# Mutating a minibinder against a SnoaL-like domain

A phenylalanine in a loop, just ahead of a strand bearing two histidines, is the most distinctive residue of this site on a SnoaL-like domain-containing protein from Pseudomonadota. The starting design was a 77-residue minibinder.

Target sequence: MKFNDTAPVMTPAGGVPLWLASLAENATLEATVLKRPIEGRADILAVIKHAVSLYEFQHHSYKGTIGDGLYMESYRSQIQGVPIETVVVAHLNEQGETDSVVINHRPLDAALLFSKLMWERVDERFRDCYLTGPEAAAL

Starting binder: SEVEELLEEIREFAEKNGINLSIPPFPGDGVTILSVEFEDAEDEDEKVVKMIVFDDDDEEEAERLLRELLRELRRRQ

Predicted complex (target, then binder):
């Protein structure tokens, strides 16, 4: 988690990741646990607040640019004591704002738990974006 | 307000204990994002992050989240 202090850093030492702090107004979010994209900074923040609350901590194994305006981070966490791993890829536009984010979780059973917990917590207008426990069991 | 008092208490605790705290200015929308970095309980050479996000106009939720964060920080010391 060490950063050089002379380059644009998406996540300064110990800080909020830049991709989250610099969302474009028309940003999109796609994710393993989302049945459809979420459009717009306000709506992304409305679901992300619950996601970060579920993580007991984040332990990063990678943070950095991967070329062509792309940022990547990888971290492990726990949700209700269950280990979960996450990869985030974000695209920054020419204004330095994040206009596209993809968030993937593993393993599958932890991702299903995460989806259920998000369904229980998000505003009603977002619930159809997440799988419920009964839906997952019926697959 | 109670939220401002809790934020100040968290800042003071972090400063006293060498804990890296970040609350970036966030443009628009009445949302606060906060992160805290501290040592991994199992490996003191590794750092972990706890992050919270809350709507500024939901003071009860903000207060609850900040109290939970402060309790967790104290438990880890």
């Amino acid at each position: 988690m060490k950063f050089n202090d002379t380059a644009p850093v998406m996540t300064p030492a110990g800080g909020v990741p830049l991709w989250l702090a610099s969302l474009a107004e028309n940003a999109t979010l796609e994710a393993t646990v989302l049945k459809r994209p979420i459009e717009g900074r306000a709506d992304i923040l409305a679901v992300i607040k619950h996601a970060v609350s579920l993580y007991e901590f984040q332990h990063h194994s990678y943070k950095g640019t991967i070329g062509d305006g792309l940022y990547m981070e990888s971290y492990r966490s726990q949700i209700q004591g269950v280990p979960i791993e996450t990869v985030v890829v974000a695209h920054l536009n020419e204004q330095g704002e994040t206009d596209s984010v993809v968030i993937n979780h593993r393993p599958l059973d932890a991702a299903l738990l995460f989806s259920k917990l998000m369904w229980e917590r998000v505003d009603e207008r977002f619930r159809d974006c997440y799988l419920t426990g009964p839906e997952a069991a019926a697959l | 307000s109670e939220v401002e008092e809790l934020l100040e208490e968290i800042r003071e605790f972090a400063e006293k204990n060498g804990i890296n705290l970040s609350i970036p200015p966030f443009p628009g929308d009445g949302v606060t994002i906060l992160s805290v970095e501290f040592e991994d309980a199992e490996d003191e050479d590794e750092k972990v992050v706890k992050m919270i996000v809350f709507d500024d106009d939901d003071e009860e939720e903000a207060e609850r989240l900040l109290r939970e964060l402060l309790r967790e920080l104290r438990r880890r010391q």

All structures and binding outcomes here were computed, and none was measured. Each mutant was built from and compared with the best design so far, the template, which changed only where stated. Mutated residues always belong to the binder. Because mutations came in pairs, neither partner can be assigned an outcome alone.

## S35→L and E46→L

S35, in strand 2, lay against target G15 and V16 and hydrogen-bonded to the V16 backbone. Loop residue E46 touched and hydrogen-bonded to target H59. Predicted binding suffered badly. The mutant could not be placed reliably, perhaps because leucine cannot supply either side-chain hydrogen bond.

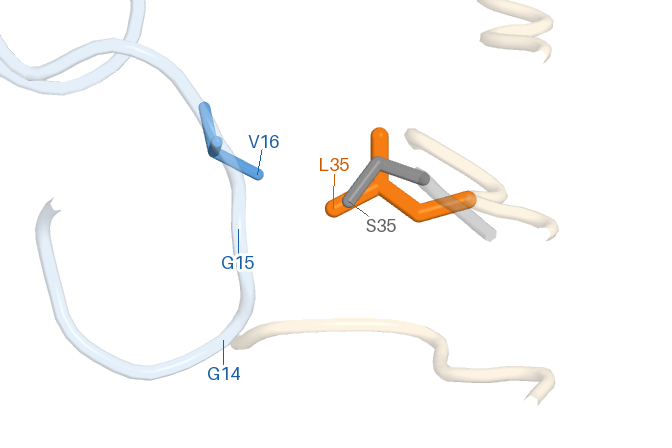
S35→L beside target G14, G15 and V16, with the old side chain gray, the new one orange and target residues blue. The close-ups each come from a single predicted structure, whose polar contacts are dashed; the description keeps to bonds found in a majority of the models.

## E37→K and E46→N

E37, in strand 2, had no lasting contact, while E46 engaged target H59. Binding after these mutations was predicted to be much weaker. Neither new residue held the target, though binder S22 gained a hydrogen bond to the target G14 backbone. Both mutations removed negative charge, which may matter near target K63 and R76.

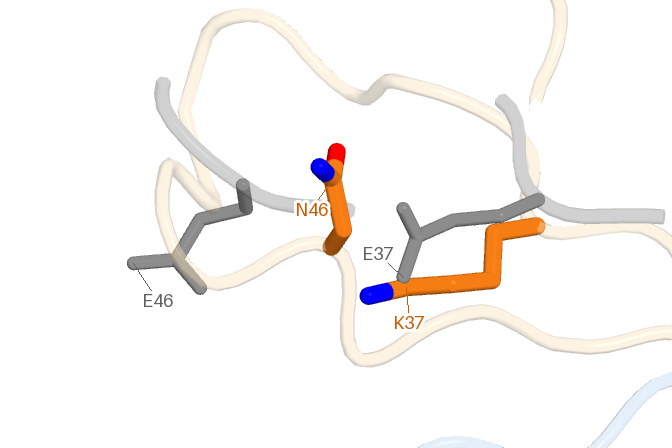
E46→N and E37→K, with the old binder laid onto the new pose and no target residue close enough to draw.

## S22→P and P27→L

S22, in strand 1, grazed target G14 through V16, and loop residue P27 grazed target A21. The pair seemed to hurt modelled binding. P22 settled against target G14 and L27 against A21, but the binder lost contacts from P24 to target V16, M51 to target L20 and D40 to target R76. Relocating a proline may have strained the backbone.

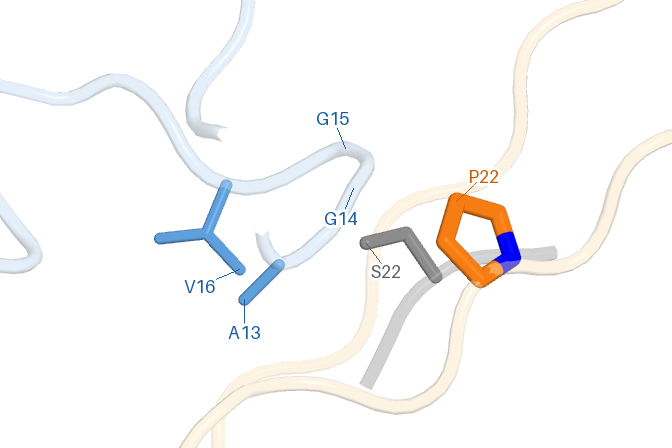
S22→P near target A13, G14, G15 and V16.

## E37→H and V53→H

E37 lacked a regular partner, whereas V53, in strand 3, rested on target K49 and V52. The predicted consequence for complex formation was a large loss. No dependable pose emerged. A bulky, polar histidine plausibly fitted poorly where valine had met the target helix.

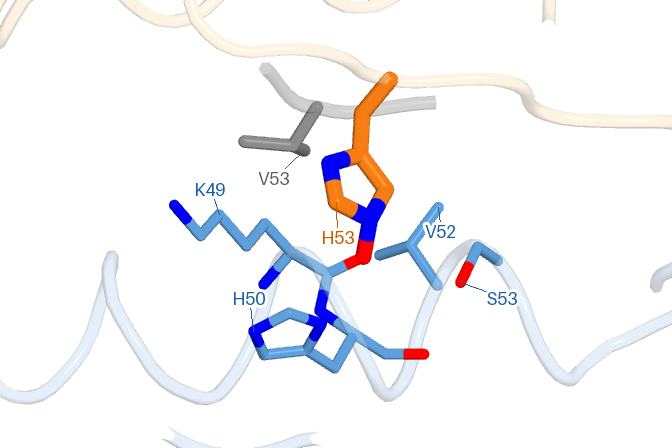
V53→H beside target K49, H50, V52 and S53.

## V31→H and D40→T

V31, in strand 2, brushed target L45, and loop residue D40 formed a salt bridge with target R76. With both mutations applied, predicted binding was roughly maintained, and the template stayed. H31 leaned on target L45, and binder S35 gained a hydrogen bond to the target G15 backbone. These may have offset the lost salt bridge.

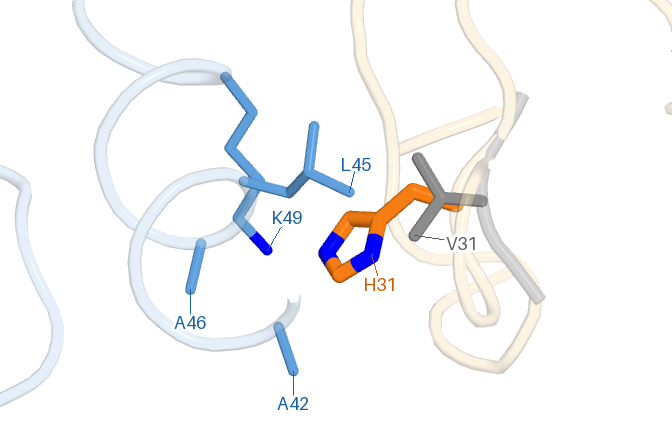
V31→H near target A42, L45, A46 and K49.

## D45→S and M51→V

Loop residue D45 made no persistent contact. M51, in strand 3, reached target V16, P17, L20 and V52. Predicted binding improved, and this mutant became the template.

V51 kept only target P17 and V52, while S45 skimmed target K2 and H60. Binder E46 stopped resting on target H59, but E37 gained a salt bridge to target K63, V49 met target H60, and S22 met target G15. Valine favors strands, and its compactness may have let the binder seat more closely.

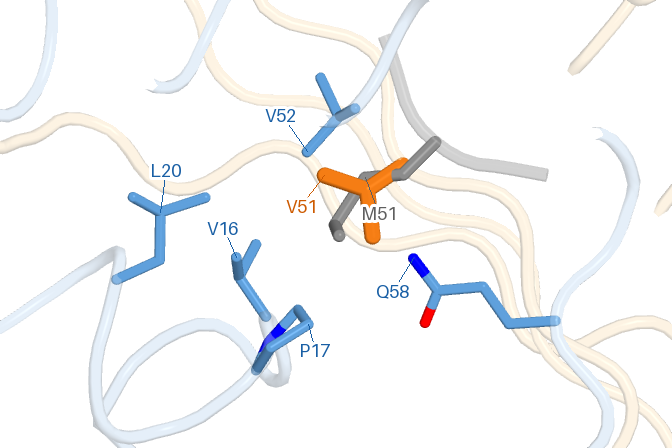
M51→V among target V16, P17, L20, V52 and Q58.

## F38→N and V49→N

F38, in strand 2, touched target F57. V49, in strand 3, paired backbones with target Q58 and lay against H60. Computed binding was weaker afterward. N49 kept the pairing and added a hydrogen bond to target Q58, but N38 lost touch. Binder V48 also left target F57 and H59, and E46 lost a salt bridge to target R76. New polar contacts apparently could not replace the nonpolar cover.

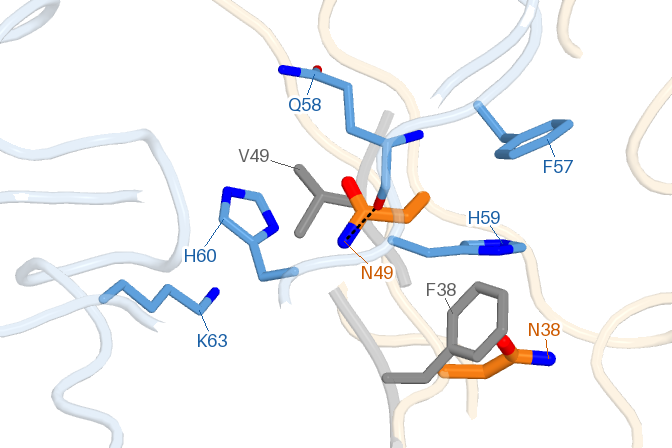
V49→N and F38→N near target F57, Q58, H59, H60 and K63.

## D29→L and I33→F

Loop residue D29 formed a salt bridge with target R41, and I33, in strand 2, sat on target V16 and L20. These mutations appeared to hurt predicted binding severely. Both new side chains reached target L45, but the binder shifted, losing its salt bridges to target R41, K63 and R76. Extra bulk may have pushed it out of alignment.

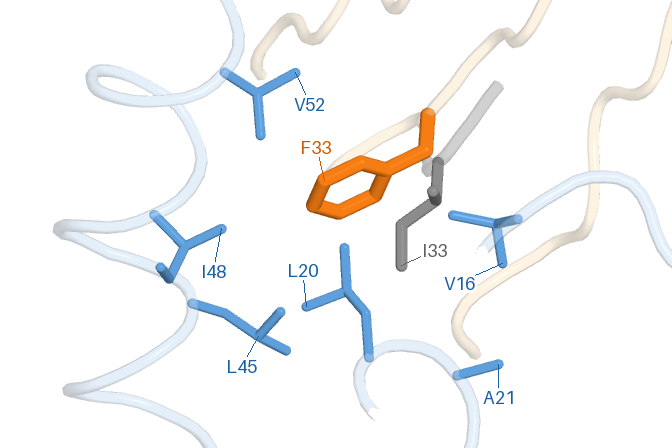
I33→F among target V16, L20, A21, L45, I48 and V52.

## I23→L and K47→F

I23, in strand 1, had no consistent contact, while K47, in strand 3, paired backbones with target H60. The result was a steep loss in predicted binding. No trustworthy pose was found, so contacts offer no explanation, although phenylalanine may have disturbed the strand pairing.

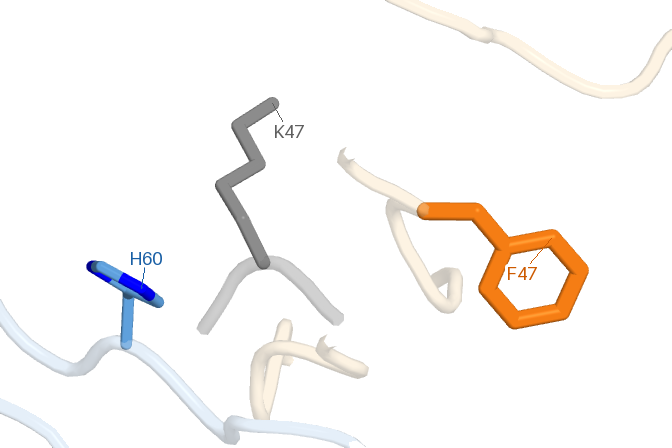
K47→F near target H60, with the mutant laid onto the earlier design's pose.

## D29→N and R76→K

D29 paired with target R41, and the binder's own R76, in helix 2, lay against target F57. Binding was expected to be reduced. N29 only brushed target R41 and L45, K76 lost contact, and the salt bridges from binder E37 and E46 disappeared. Asparagine lacks aspartate's charge, and lysine lacks arginine's flat end for covering a ring, so either could have contributed.

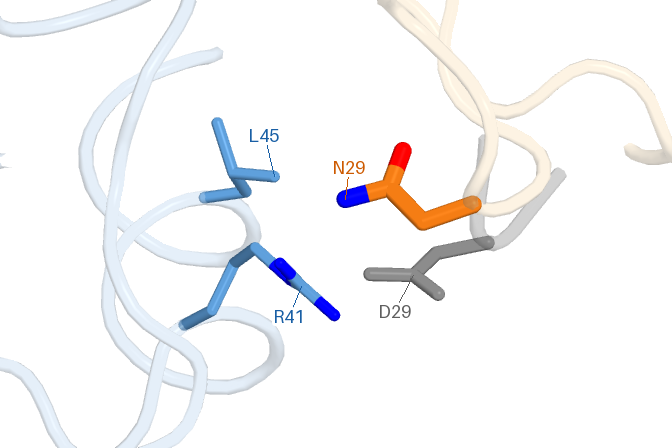
D29→N beside target R41 and L45.

## P24→M and V51→N

P24, in strand 1, rested on target V16, and V51 on target P17 and V52. Modelled binding suffered greatly. M24 merely grazed target A21, while N51 kept V52 and hydrogen-bonded to target Q58 but left P17. The binder moved and lost its salt bridges to target K63 and R76. An amide probably suited this nonpolar patch poorly.

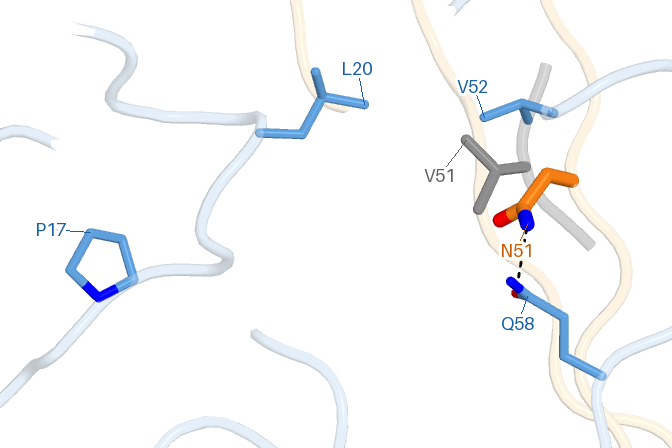
V51→N among target P17, L20, V52 and Q58.

## I33→V and K47→E

I33 covered target V16 and L20, and K47 paired backbones with target H60. Predicted binding came out weaker. V33 retained both contacts, whereas E47 lost the pairing and only skimmed target H59. That suggests a loosened strand end, though the smaller valine may also have cost something.

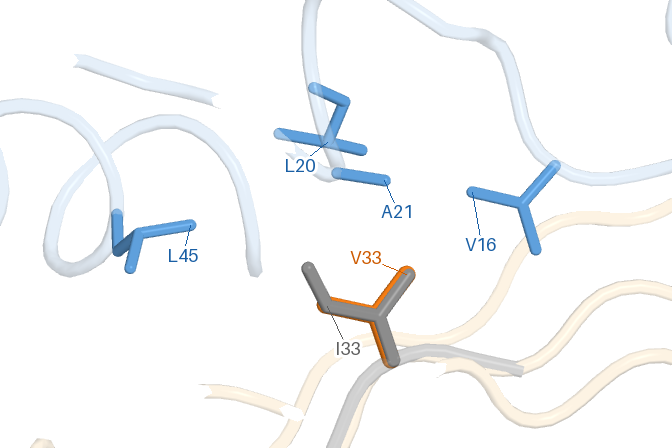
I33→V near target V16, L20, A21 and L45.

## D43→E and V48→I

Loop residue D43 formed a salt bridge with target K2, and V48, in strand 3, touched target F57 and H59. The pair seemed to harm computed binding. E43 lost its partner, I48 kept only F57, and binder E46 traded its target R76 salt bridge for contact with H59. Each mutation added just one carbon, suggesting tight spacing here.

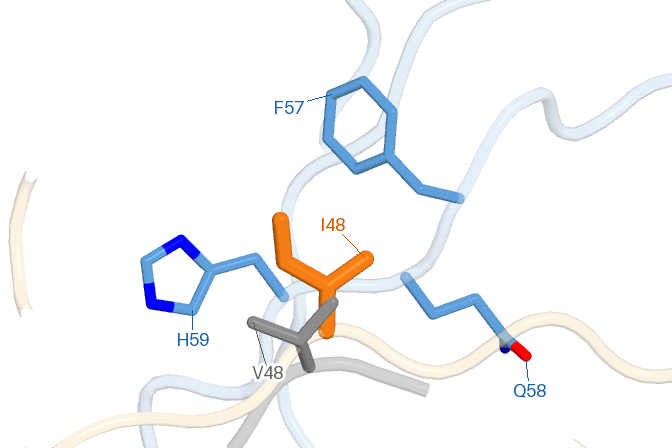
V48→I beside target F57, Q58 and H59.

## E44→P and K47→H

Loop residue E44 had no stable contact, and K47 paired backbones with target H60. The predicted consequence was a gain, making this mutant the template. H47 preserved the pairing, P44 stayed clear of the target, and binder S22 slipped off target G15. The contacts do not explain the gain, but proline may have stiffened the loop leading into strand 3.

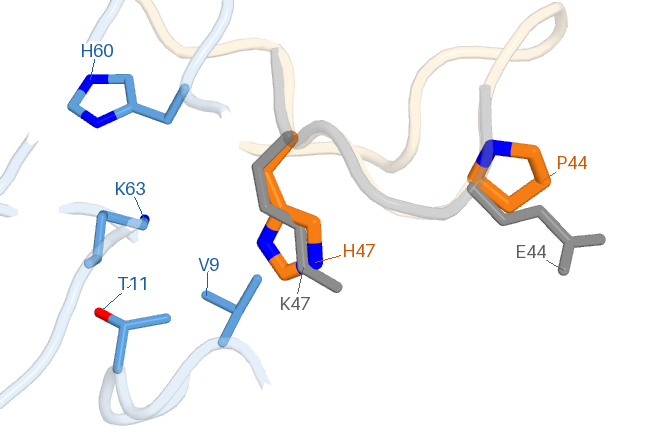
K47→H and E44→P near target V9, T11, H60 and K63.

## P24→D and F26→K

In strand 1, P24 touched target V16, and F26 touched target A21 and L45. With these mutations, predicted binding was enhanced, and the template was replaced. D24 still met target V16. K26 gave up target L45 but lay against A21 and hydrogen-bonded to its backbone, while binder S22 regained target G15. Lysine may suit this spot by combining a nonpolar stem with a hydrogen-bonding tip.

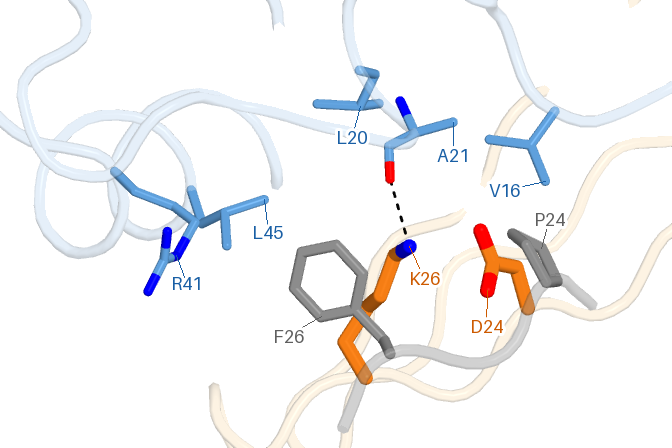
F26→K and P24→D near target V16, L20, A21, R41 and L45.

## G28→V and V48→L

Loop residue G28 made no regular contact, while V48 sat against target F57 and H59. Predicted binding suffered. L48 kept both partners, V28 brushed target R41, and binder F38 came against target F57. Contacts leave the decline unexplained, though the loop may have needed glycine's flexibility, or position 48 a smaller side chain.

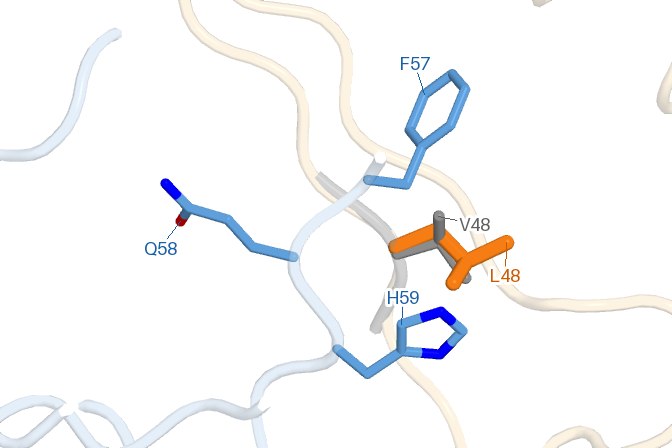
V48→L beside target F57, Q58 and H59.

## S22→Y and I33→F

S22 touched target G15 and hydrogen-bonded to its backbone, and I33 covered target V16 and L20. Binding afterward was computed to be weaker. Y22 lay over target G14 and G15 without the hydrogen bond. F33 extended to target A21 and L45, while binder K26 lost its hold on A21. The larger ring may have crowded the lysine out.

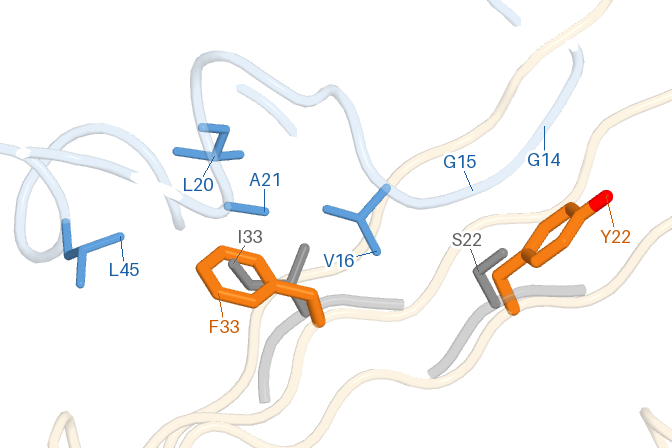
I33→F and S22→Y near target G14, G15, V16, L20, A21 and L45.

## H47→F and L73→H

H47 paired backbones with target H60, and L73, in helix 2, touched target F57. The pair looked very damaging to predicted binding. F47 only grazed target H59, H73 lost contact, and the binder changed position, breaking the salt bridge from E37 to target K63. Both mutants with F47 fared poorly, which casts suspicion on it without isolating it.

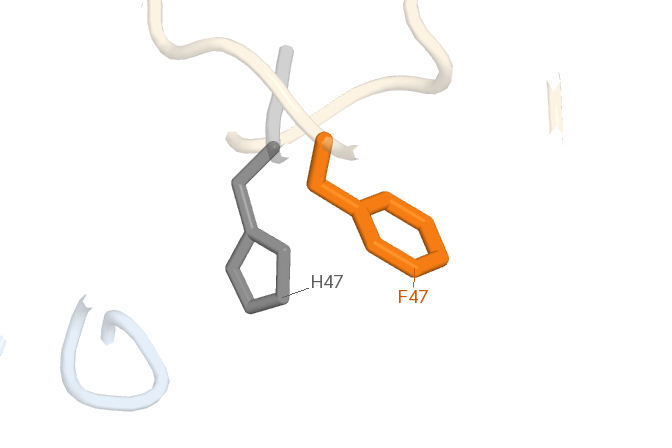
H47→F, with the old binder laid onto the new pose and no target residue near enough to draw.

## P25→L and H47→D

P25, in strand 1, had no lasting contact, and H47 paired backbones with target H60. The computed effect on binding was a loss. L25 stayed clear of the target, while D47 lost the pairing and only skimmed target A13 and Q58 through H60. Binder K26 also lost its hydrogen bond to target A21. Like glutamate earlier, an acid at 47 may have unsettled the strand.

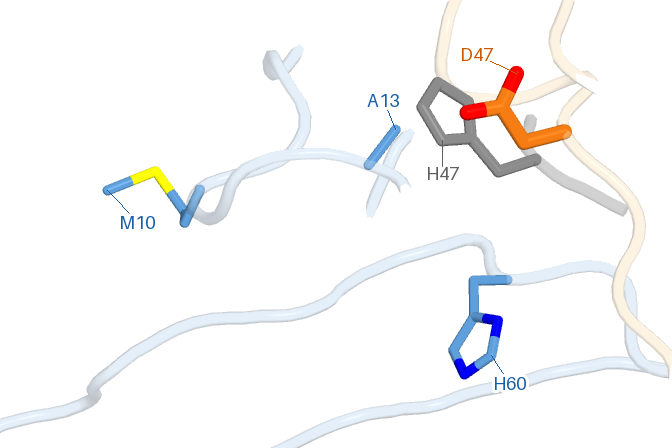
H47→D near target M10, A13 and H60.

## The resulting design

The best design carried P24→D, F26→K, E44→P, D45→S, K47→H and M51→V. Its predicted binding was far better than the starting design's, with a confidently modelled interface.

Final binder: SEVEELLEEIREFAEKNGINLSIDPKPGDGVTILSVEFEDAEDPSEHVVKVIVFDDDDEEEAERLLRELLRELRRRQ

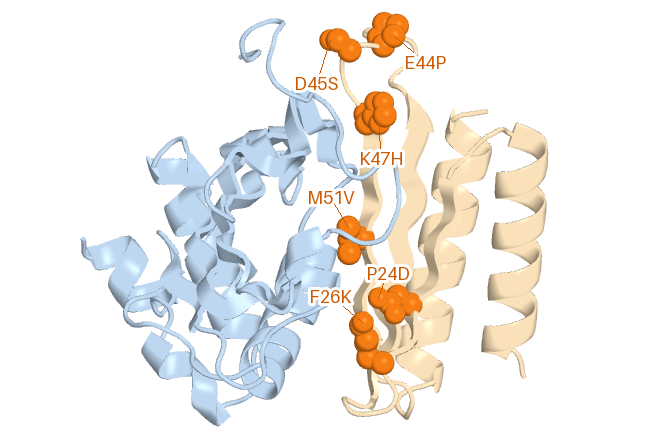
The whole final complex, with the target pale blue, the binder pale orange and side chains that differ from the start as orange spheres.

## What this target wants from a binder

The predictions favored a binder strand pairing its backbone with target Q58 and H60 through positions 49 and 47. Histidine or lysine suited 47, and valines suited 48, 49, 51 and 53. Binder V48, L73 and R76 helped cover target F57, while V51 met target P17 and V52, and I33 met target V16 and L20.

Around this core, the favored design used serines at 22 and 35 to hydrogen-bond to the target G15 backbone, and K26 to reach that of A21. Its acids met the target's basic residues: D29 with R41, E37 with K63, D43 with K2, D55 with K49, and D40 and E46 with R76.

With the caveat that no mutation was tested alone, the predictions disfavored phenylalanine or acids at 47, phenylalanine at 33, larger residues at 48, polar residues at 49, 51 or 53, and loss of charge at 29, 37 or 46. Close fit and intact strand pairing appeared to matter more than extra bulk.